# Shaping a nanobody against the FAD assembly factor SdhE

The nanobody in this example covers a surface of bacterial SdhE built from several helices and their adjoining loops. Nonpolar side chains lie there among small polar ones and exposed backbone groups, offering both hydrophobic contact and hydrogen bonds. All structures and binding outcomes described here are a model's predictions, not measurements.

Target sequence: MSELPQIPQPIPPADEPRETQIKRLYMRSIRRGIKEMDVILMDYADSKLREMTDGELVTYDALLAENDHDLYQWITGQVETPPTFLDMISEISAHMLKDGGVLTGN

Starting nanobody: QVQLQESGGGLVQPGGSLRLSCAASGFTSNVLIESWVRQAPGEGREWVSFIRVNVGTTYYADSVKGRFTIARDNVKNTLYLLMDSLKSDDTAVYYCAKLEEIREYTVEFYWGQGTQVTVSS

Predicted starting complex, target first:
């Protein structure tokens, strides 16, 4: 896996309105470093982002700061998911699995 | 050629039980995730459960937790879904779906034909 440090994300204001947070996280979901992650996260965010609790939004924010190669390997089951992200990665995997062709581009 | 064949569906009363099976053949490399997905008439698809093959951990949709169990038989190369305490909301076509890693960063997704589960009094 990559040994490179993560690029820090800008810290949002502490009182960021929920709608602004959702829009910011949506843009981070669909603009990734590898095409497969764009596709997976756009599909997930289109469906689930607006339904997340405040706690889930915090977790999702942290998840989006992770390296794309790590995210891909966790989501596809190639590498064990860190406990902090296990539930959310499992939900992303579940969403990917129900859509059938998202990963293959078919 | 990959083939997935579901079986074990049928008509059952509320509170009843069924066991679904998915026989698989034709995979040539690592199957990473095995899963069940369902689709009720006129609805979108809903994931039900999956298992991460390498580590053996299982995951369930909230709507089925405590009632359904996913399991594998490695000898028979068969995936199961054991369904207990069935409700009318569980009525759907159930599909077996599997994710194969065919090369680094490349996966292939396979679906079966589906098996109908109908829960009605």

Residues are numbered sequentially along each chain, not by an antibody scheme. Every substitution is made in the binder, on the best design so far, called the current lead.

## Trial 1: I33→S

I33, in the binder's first complementarity-determining region (CDR1), rests against target T76 and L97. The I33→S variant is predicted to be a far worse binder than the starting design, which remains the lead.

The model cannot place this variant reliably, so there are no new contacts to inspect. A small, polar serine probably fails to cover the threonine methyl group and leucine side chain as isoleucine does.

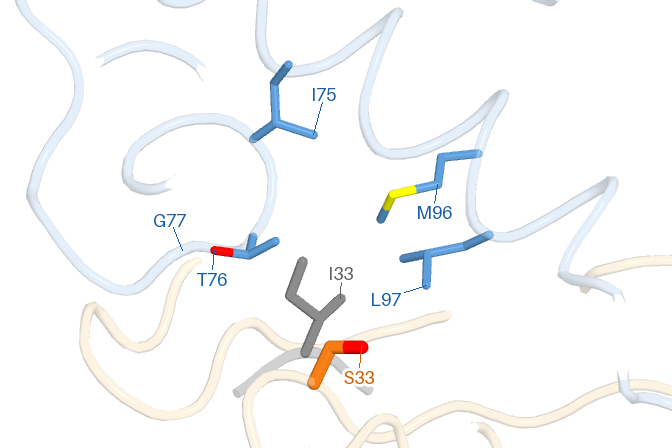
I33→S near target T76 and L97, with the old side chain in gray, the new one in orange and target residues in blue. Throughout, dashed lines are the polar contacts of just the one model drawn; the text goes by what most predictions agree on, which may be fewer bonds.

## Trial 2: F50→G

The ring of F50, in CDR2, lies along a target helix at S90, S93, A94 and L97. With F50→G, the modelled complex seems much more loosely bound, and phenylalanine stays.

No dependable binding geometry emerges. Glycine removes the whole side chain, presumably leaving a gap where the helix's small residues let a flat ring approach closely.

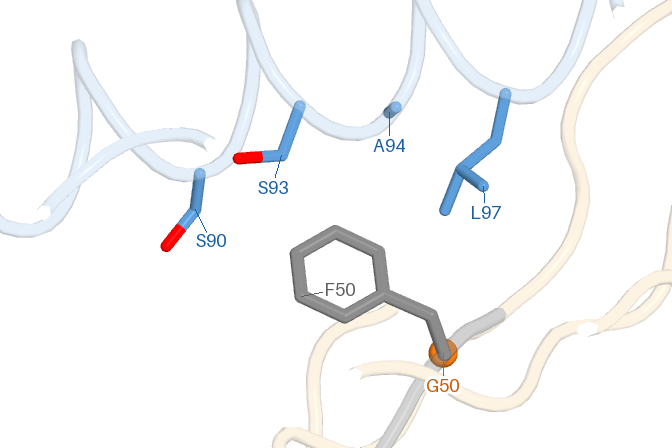
F50→G beside target S90, S93, A94 and L97.

## Trial 3: L32→R and L99→Y

L32 in CDR1 touches target T76 and Q78, while L99 in CDR3 also meets T76. Relative to the current lead, the variant with L32→R and L99→Y is expected to bind far worse, and neither substitution is kept.

Its position on the target is uncertain. Larger, more polar side chains may crowd target T76, but the loss cannot be assigned to either one.

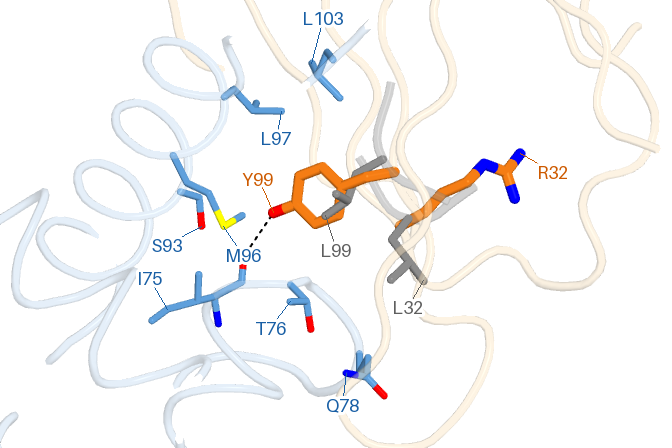
L32→R and L99→Y with target T76, Q78, M96 and L97.

## Trial 4: Y105→H

Y105, in CDR3, contacts target H69 and Y72, hydrogen bonding to H69 and, through its own backbone, to Y72. Predicted affinity following Y105→H is roughly maintained, and the current lead is unchanged.

Histidine reproduces these interactions, which suggests that a smaller polar ring can do the same job.

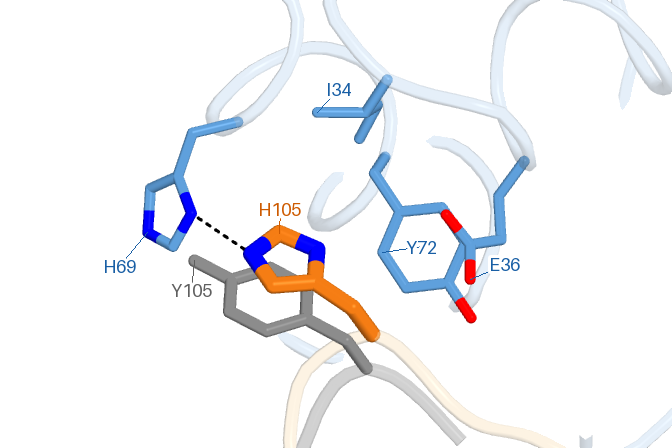
Y105→H near target I34, E36, H69 and Y72.

## Trial 5: R52→K

R52, in CDR2, hydrogen bonds to the backbone of target W74. The model says R52→K greatly strengthens the interface, and this variant becomes the current lead.

Lysine keeps that bond, adds one to target S93 and lies against G77. Nearby, binder N54 and V55 reach target Q78 and E80, while binder L32, V37 and F50 lose touch with target T76, K98 and S90, respectively. Since both residues are positive, the likely difference is shape: a compact amine may fit between the backbone and the serine better than a broad guanidinium group.

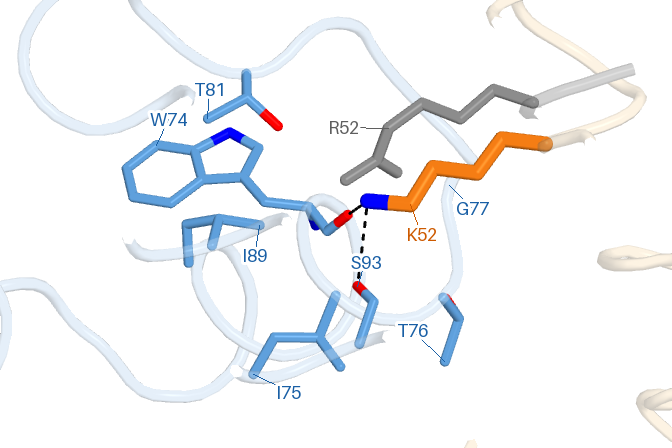
R52→K among target W74, G77 and S93.

## Trial 6: K52→N

K52 now links target W74 and S93 while touching G77. The K52→N variant is predicted to be a worse binder than the current lead, so lysine is retained.

Only the G77 contact survives. Asparagine can donate hydrogen bonds, but it is uncharged and probably too short to reach these partners.

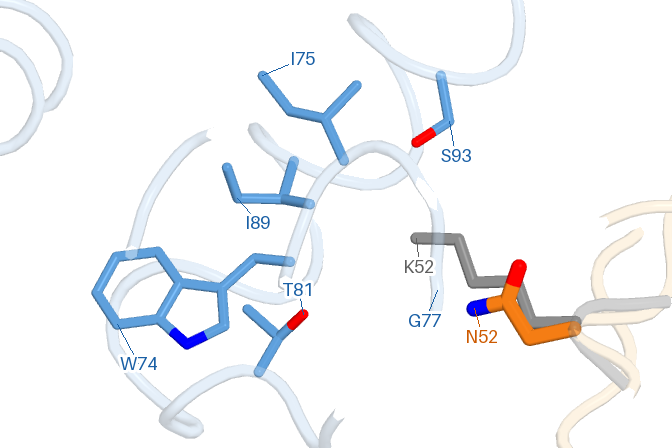
K52→N with target W74, G77 and S93.

## Trial 7: S35→D and K52→G

S35, in CDR1, only grazes target L97, whereas K52 engages W74, G77 and S93. With S35→D and K52→G, the modelled complex seems far more loosely bound, and both are discarded.

The model finds no convincing arrangement for the complex. Glycine cannot supply lysine's hydrogen bonds, and aspartate may put a charge beside a hydrophobic residue, although this trial does not separate the two effects.

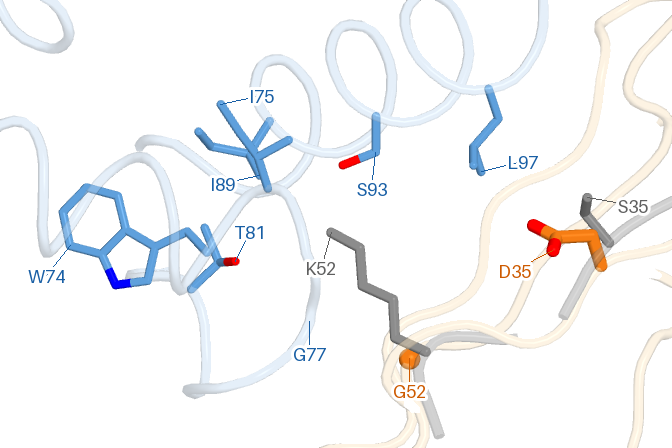
S35→D and K52→G near target W74, G77, S93 and L97.

## Trial 8: E101→R and V107→K

In CDR3 of the current lead, E101 hydrogen bonds to target Y72 and Q78, and V107 touches Y72. The variant with E101→R and V107→K is expected to bind worse and is not carried forward.

The binder shifts on the target. R101 has no consistent partner, and K107 meets target M96. Binder W47 moves from target A94 to L97 and K98, while binder N54 and L99 lose target Q78 and T76. Two long, positive side chains appear poorly suited to the surroundings of Y72, though either could be responsible.

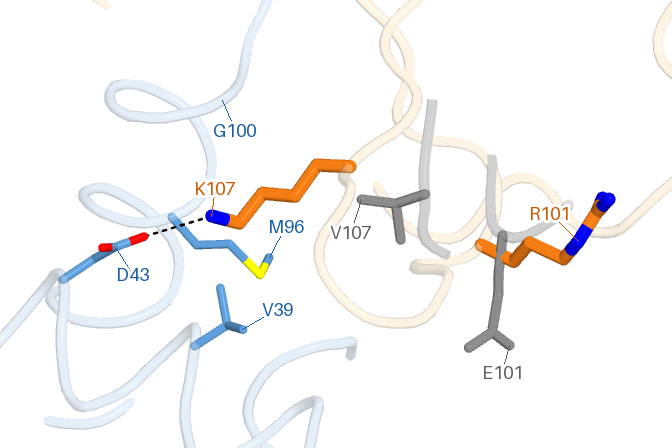
E101→R and V107→K, with the old binder laid onto the new pose, near target V39, D43, M96 and G100.

## Trial 9: Y105→H

Binder Y105 now sits against target I34, H69 and Y72, with a hydrogen bond to H69. Computed affinity following Y105→H is about the same, and the current lead keeps tyrosine.

Histidine preserves the bond and the I34 and Y72 contacts, which may be all this site needs. Elsewhere, framework R45 gains a hydrogen bond to the backbone of target K98.

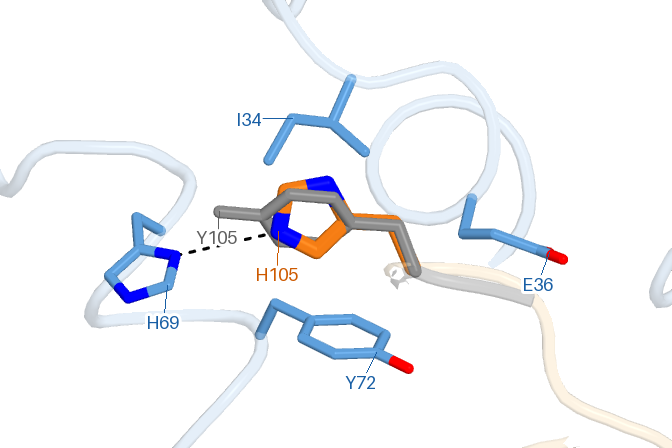
Y105→H beside target I34, E36, H69 and Y72.

## Trial 10: V107→L

Binder V107 leans on the ring of target Y72. According to the model, V107→L strengthens the interface, and the substitution joins the current lead.

Leucine spans target Y72 and T76. Binder L32 regains target T76 and binder L99 meets M96, although E101 loses its bond to target Q78. The extra carbon probably lets the side chain fill more of this space while staying nonpolar.

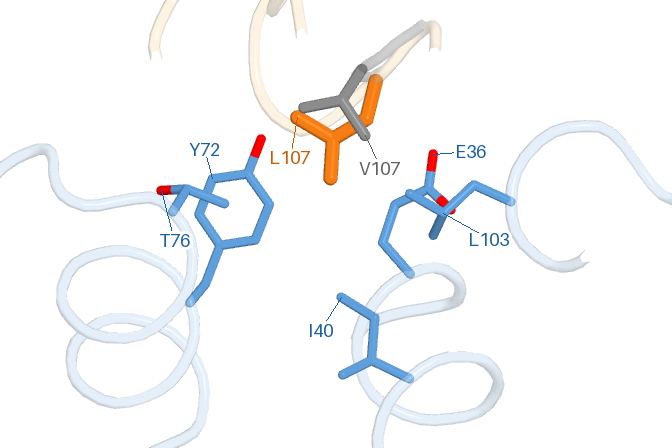
V107→L among target E36, I40, Y72, T76 and L103.

## Trial 11: Y105→H

With leucine two positions away, binder Y105 still contacts target I34, H69 and Y72 and hydrogen bonds to H69. The Y105→H variant is predicted to be about as good a binder as the current lead, which stays in place.

Histidine touches I34 and Y72 but no longer engages H69. That hydrogen bond therefore seems to contribute little.

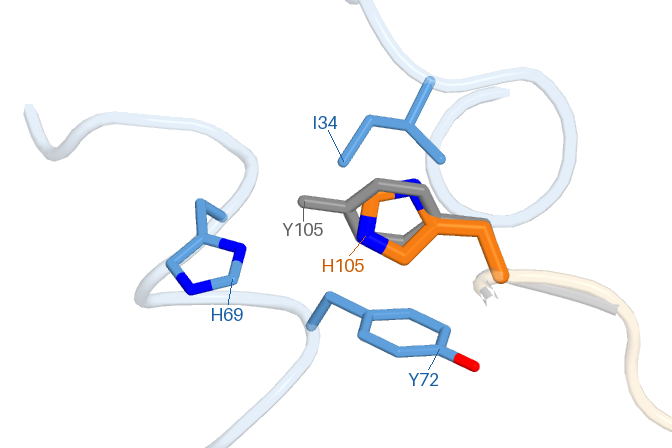
Y105→H with target I34, H69 and Y72.

## Trial 12: N54→I and F109→L

N54 in CDR2 touches target Q78, and F109 in CDR3 covers target L97 and G100. With N54→I and F109→L, the modelled complex seems more tightly bound, and both enter the current lead.

I54 keeps the Q78 contact, and L109 keeps only L97. Binder V55 now meets target G77 and forms a backbone-to-backbone hydrogen bond with it, binder E108 reaches target G105, and binder L99 leaves T76. The benefit may come from the neighbouring loop residues settling closer, but neither substitution can be credited alone.

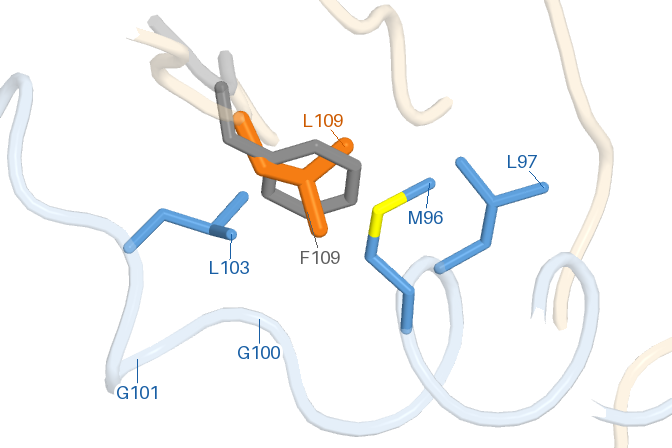
F109→L near target M96, L97, G100 and L103.

## Trial 13: L107→F

Binder L107 now nestles against target Y72, T76 and L103, while its backbone hydrogen bonds to E36 and to the backbone of G105. Predicted affinity following L107→F decreases, so leucine stays.

Phenylalanine touches target E36, I40, Y72 and M96, but both backbone bonds disappear, as do the T76 and L103 contacts. Binder E108 also loses target G105. The ring is probably bulky enough to displace the loop. Taken with valine, this points to a site that prefers an intermediate size.

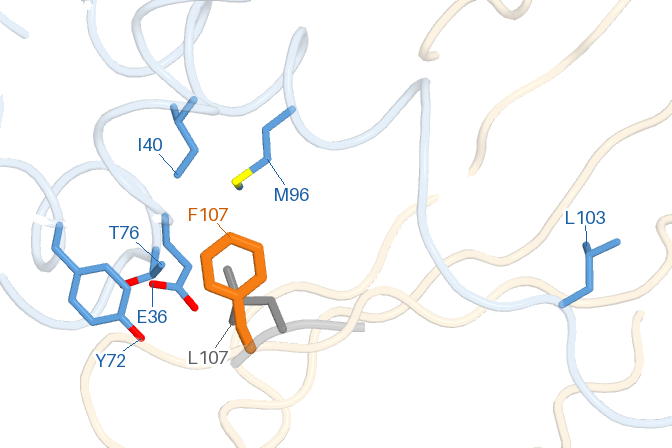
L107→F among target E36, I40, Y72, T76, M96 and L103.

## Trial 14: Y105→H

Binder Y105 retains its contacts with target I34, H69 and Y72, including the H69 hydrogen bond. Relative to the current lead, Y105→H is expected to bind about the same and is not adopted.

Histidine again gives up H69 and holds I34 and Y72, consistent with either ring providing adequate cover.

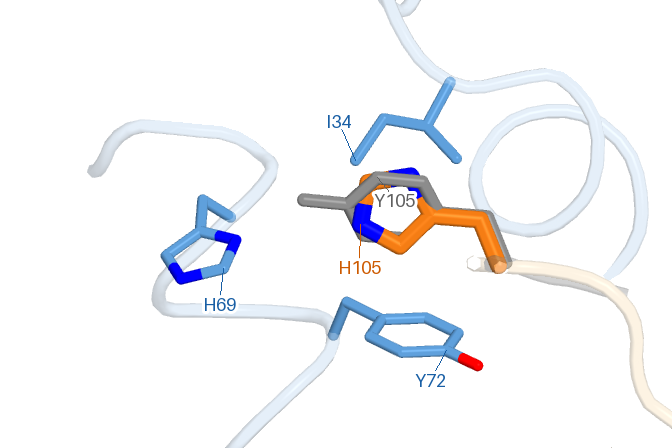
Y105→H alongside target I34, H69 and Y72.

## Trial 15: I33→S

Binder I33 bridges target T76 and L97, as it does in the starting design. The model says I33→S weakens the interface, and isoleucine is kept.

Serine touches L97 alone. Unlike in trial 1, the binder can still be placed, perhaps because the interactions gained since then hold it in position. Both results suggest that the larger hydrophobic side chain is valuable here.

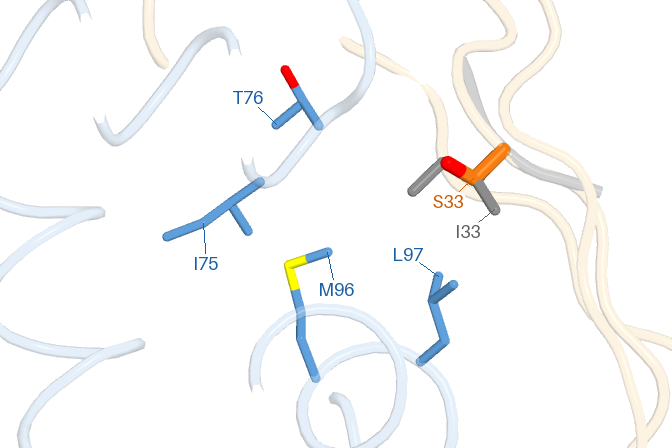
I33→S near target I75, T76, M96 and L97.

## Trial 16: E104→P

E104, in CDR3, makes no lasting contact with the target. The E104→P variant is predicted to bind about as well as the current lead, which is unchanged.

Proline also stays clear of the target, and binder E108 loses its contact with target G105. The loop apparently tolerates both the missing charge and a more constrained backbone at this position.

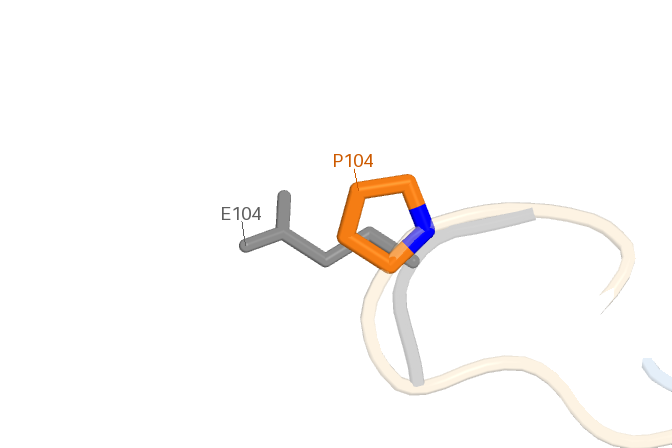
E104→P, with no target residue close enough to be drawn.

## Trial 17: E101→V

Binder E101 lies against target Y72 and hydrogen bonds to it. With E101→V, the modelled complex seems more loosely bound, so glutamate remains.

Valine only brushes Y72. The backbone bond between binder V55 and target G77 is lost, along with the packing of binder R45 against target K98, although binder E108 reaches target T104. A short nonpolar side chain cannot accept a hydrogen bond from tyrosine, which probably accounts for part of the loss.

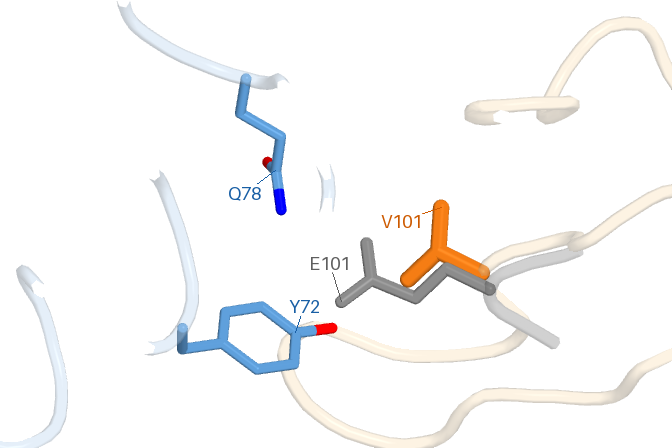
E101→V beside target Y72 and Q78.

## Trial 18: F50→Y

Binder F50 covers target S93, A94 and L97. Relative to the current lead, F50→Y is expected to bind about equally well, and phenylalanine stays.

Tyrosine keeps those contacts and adds a hydrogen bond to the backbone of target S90. The ring seems to be what matters, while the new bond may only repay the cost of taking the hydroxyl group out of water.

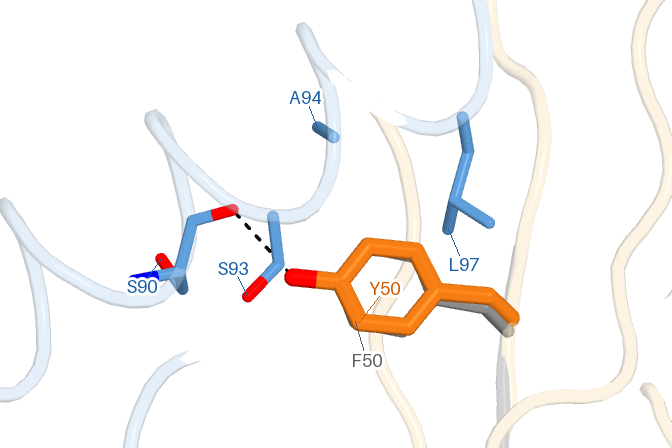
F50→Y with target S90, S93, A94 and L97.

## Trial 19: L99→N

Binder L99 rests against target M96. Computed affinity following L99→N is roughly maintained, and the current lead keeps leucine.

Asparagine makes only a glancing contact with target L97. Binder I33 and F50 lose L97 and binder R45 loses its packing against K98, while binder S35 gains L97 and binder V2 and L4 engage target T104. These changes may offset one another, but the contacts give no clear explanation.

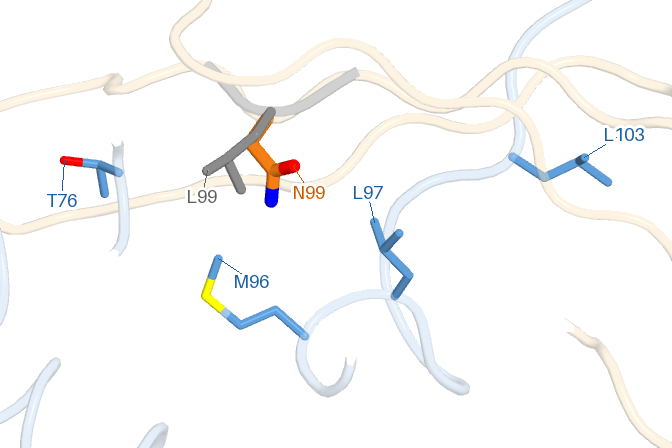
L99→N near target T76, M96, L97 and L103.

## The final design

The best design is the lead from trial 12, carrying R52→K, N54→I, V107→L and F109→L. It is predicted to bind far better than the starting nanobody, and its interface is modelled with confidence.

Final sequence: QVQLQESGGGLVQPGGSLRLSCAASGFTSNVLIESWVRQAPGEGREWVSFIKVIVGTTYYADSVKGRFTIARDNVKNTLYLLMDSLKSDDTAVYYCAKLEEIREYTLELYWGQGTQVTVSS

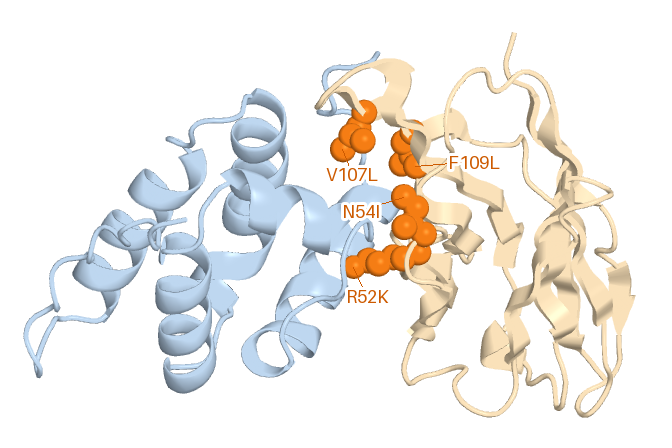
The final complex, with the target in pale blue, the binder in pale orange and side chains that differ from the start as orange spheres.

## What SdhE wants from a binder

The predictions favor lysine at binder position 52, joining the backbone of target W74 to S93; both arginine and asparagine do less well. Nearby, they favor hydrophobic cover, with isoleucine at binder position 33 over target T76 and L97, and phenylalanine or tyrosine at position 50 along target S93, A94 and L97.

In CDR3, they favor glutamate at 101 to hydrogen bond with target Y72, and leucine at 107, where valine appears too small and phenylalanine too large. Binder I54 and L109 are favored as a pair. Other binder positions are more permissive: asparagine at 99, proline at 104 and histidine at 105 each leave predicted binding about the same.

The predictions argue against stripping back the side chains at binder positions 33, 50 and 52, or placing valine at 101. They also disfavor arginine at 32 combined with tyrosine at 99, and paired positive charges at 101 and 107.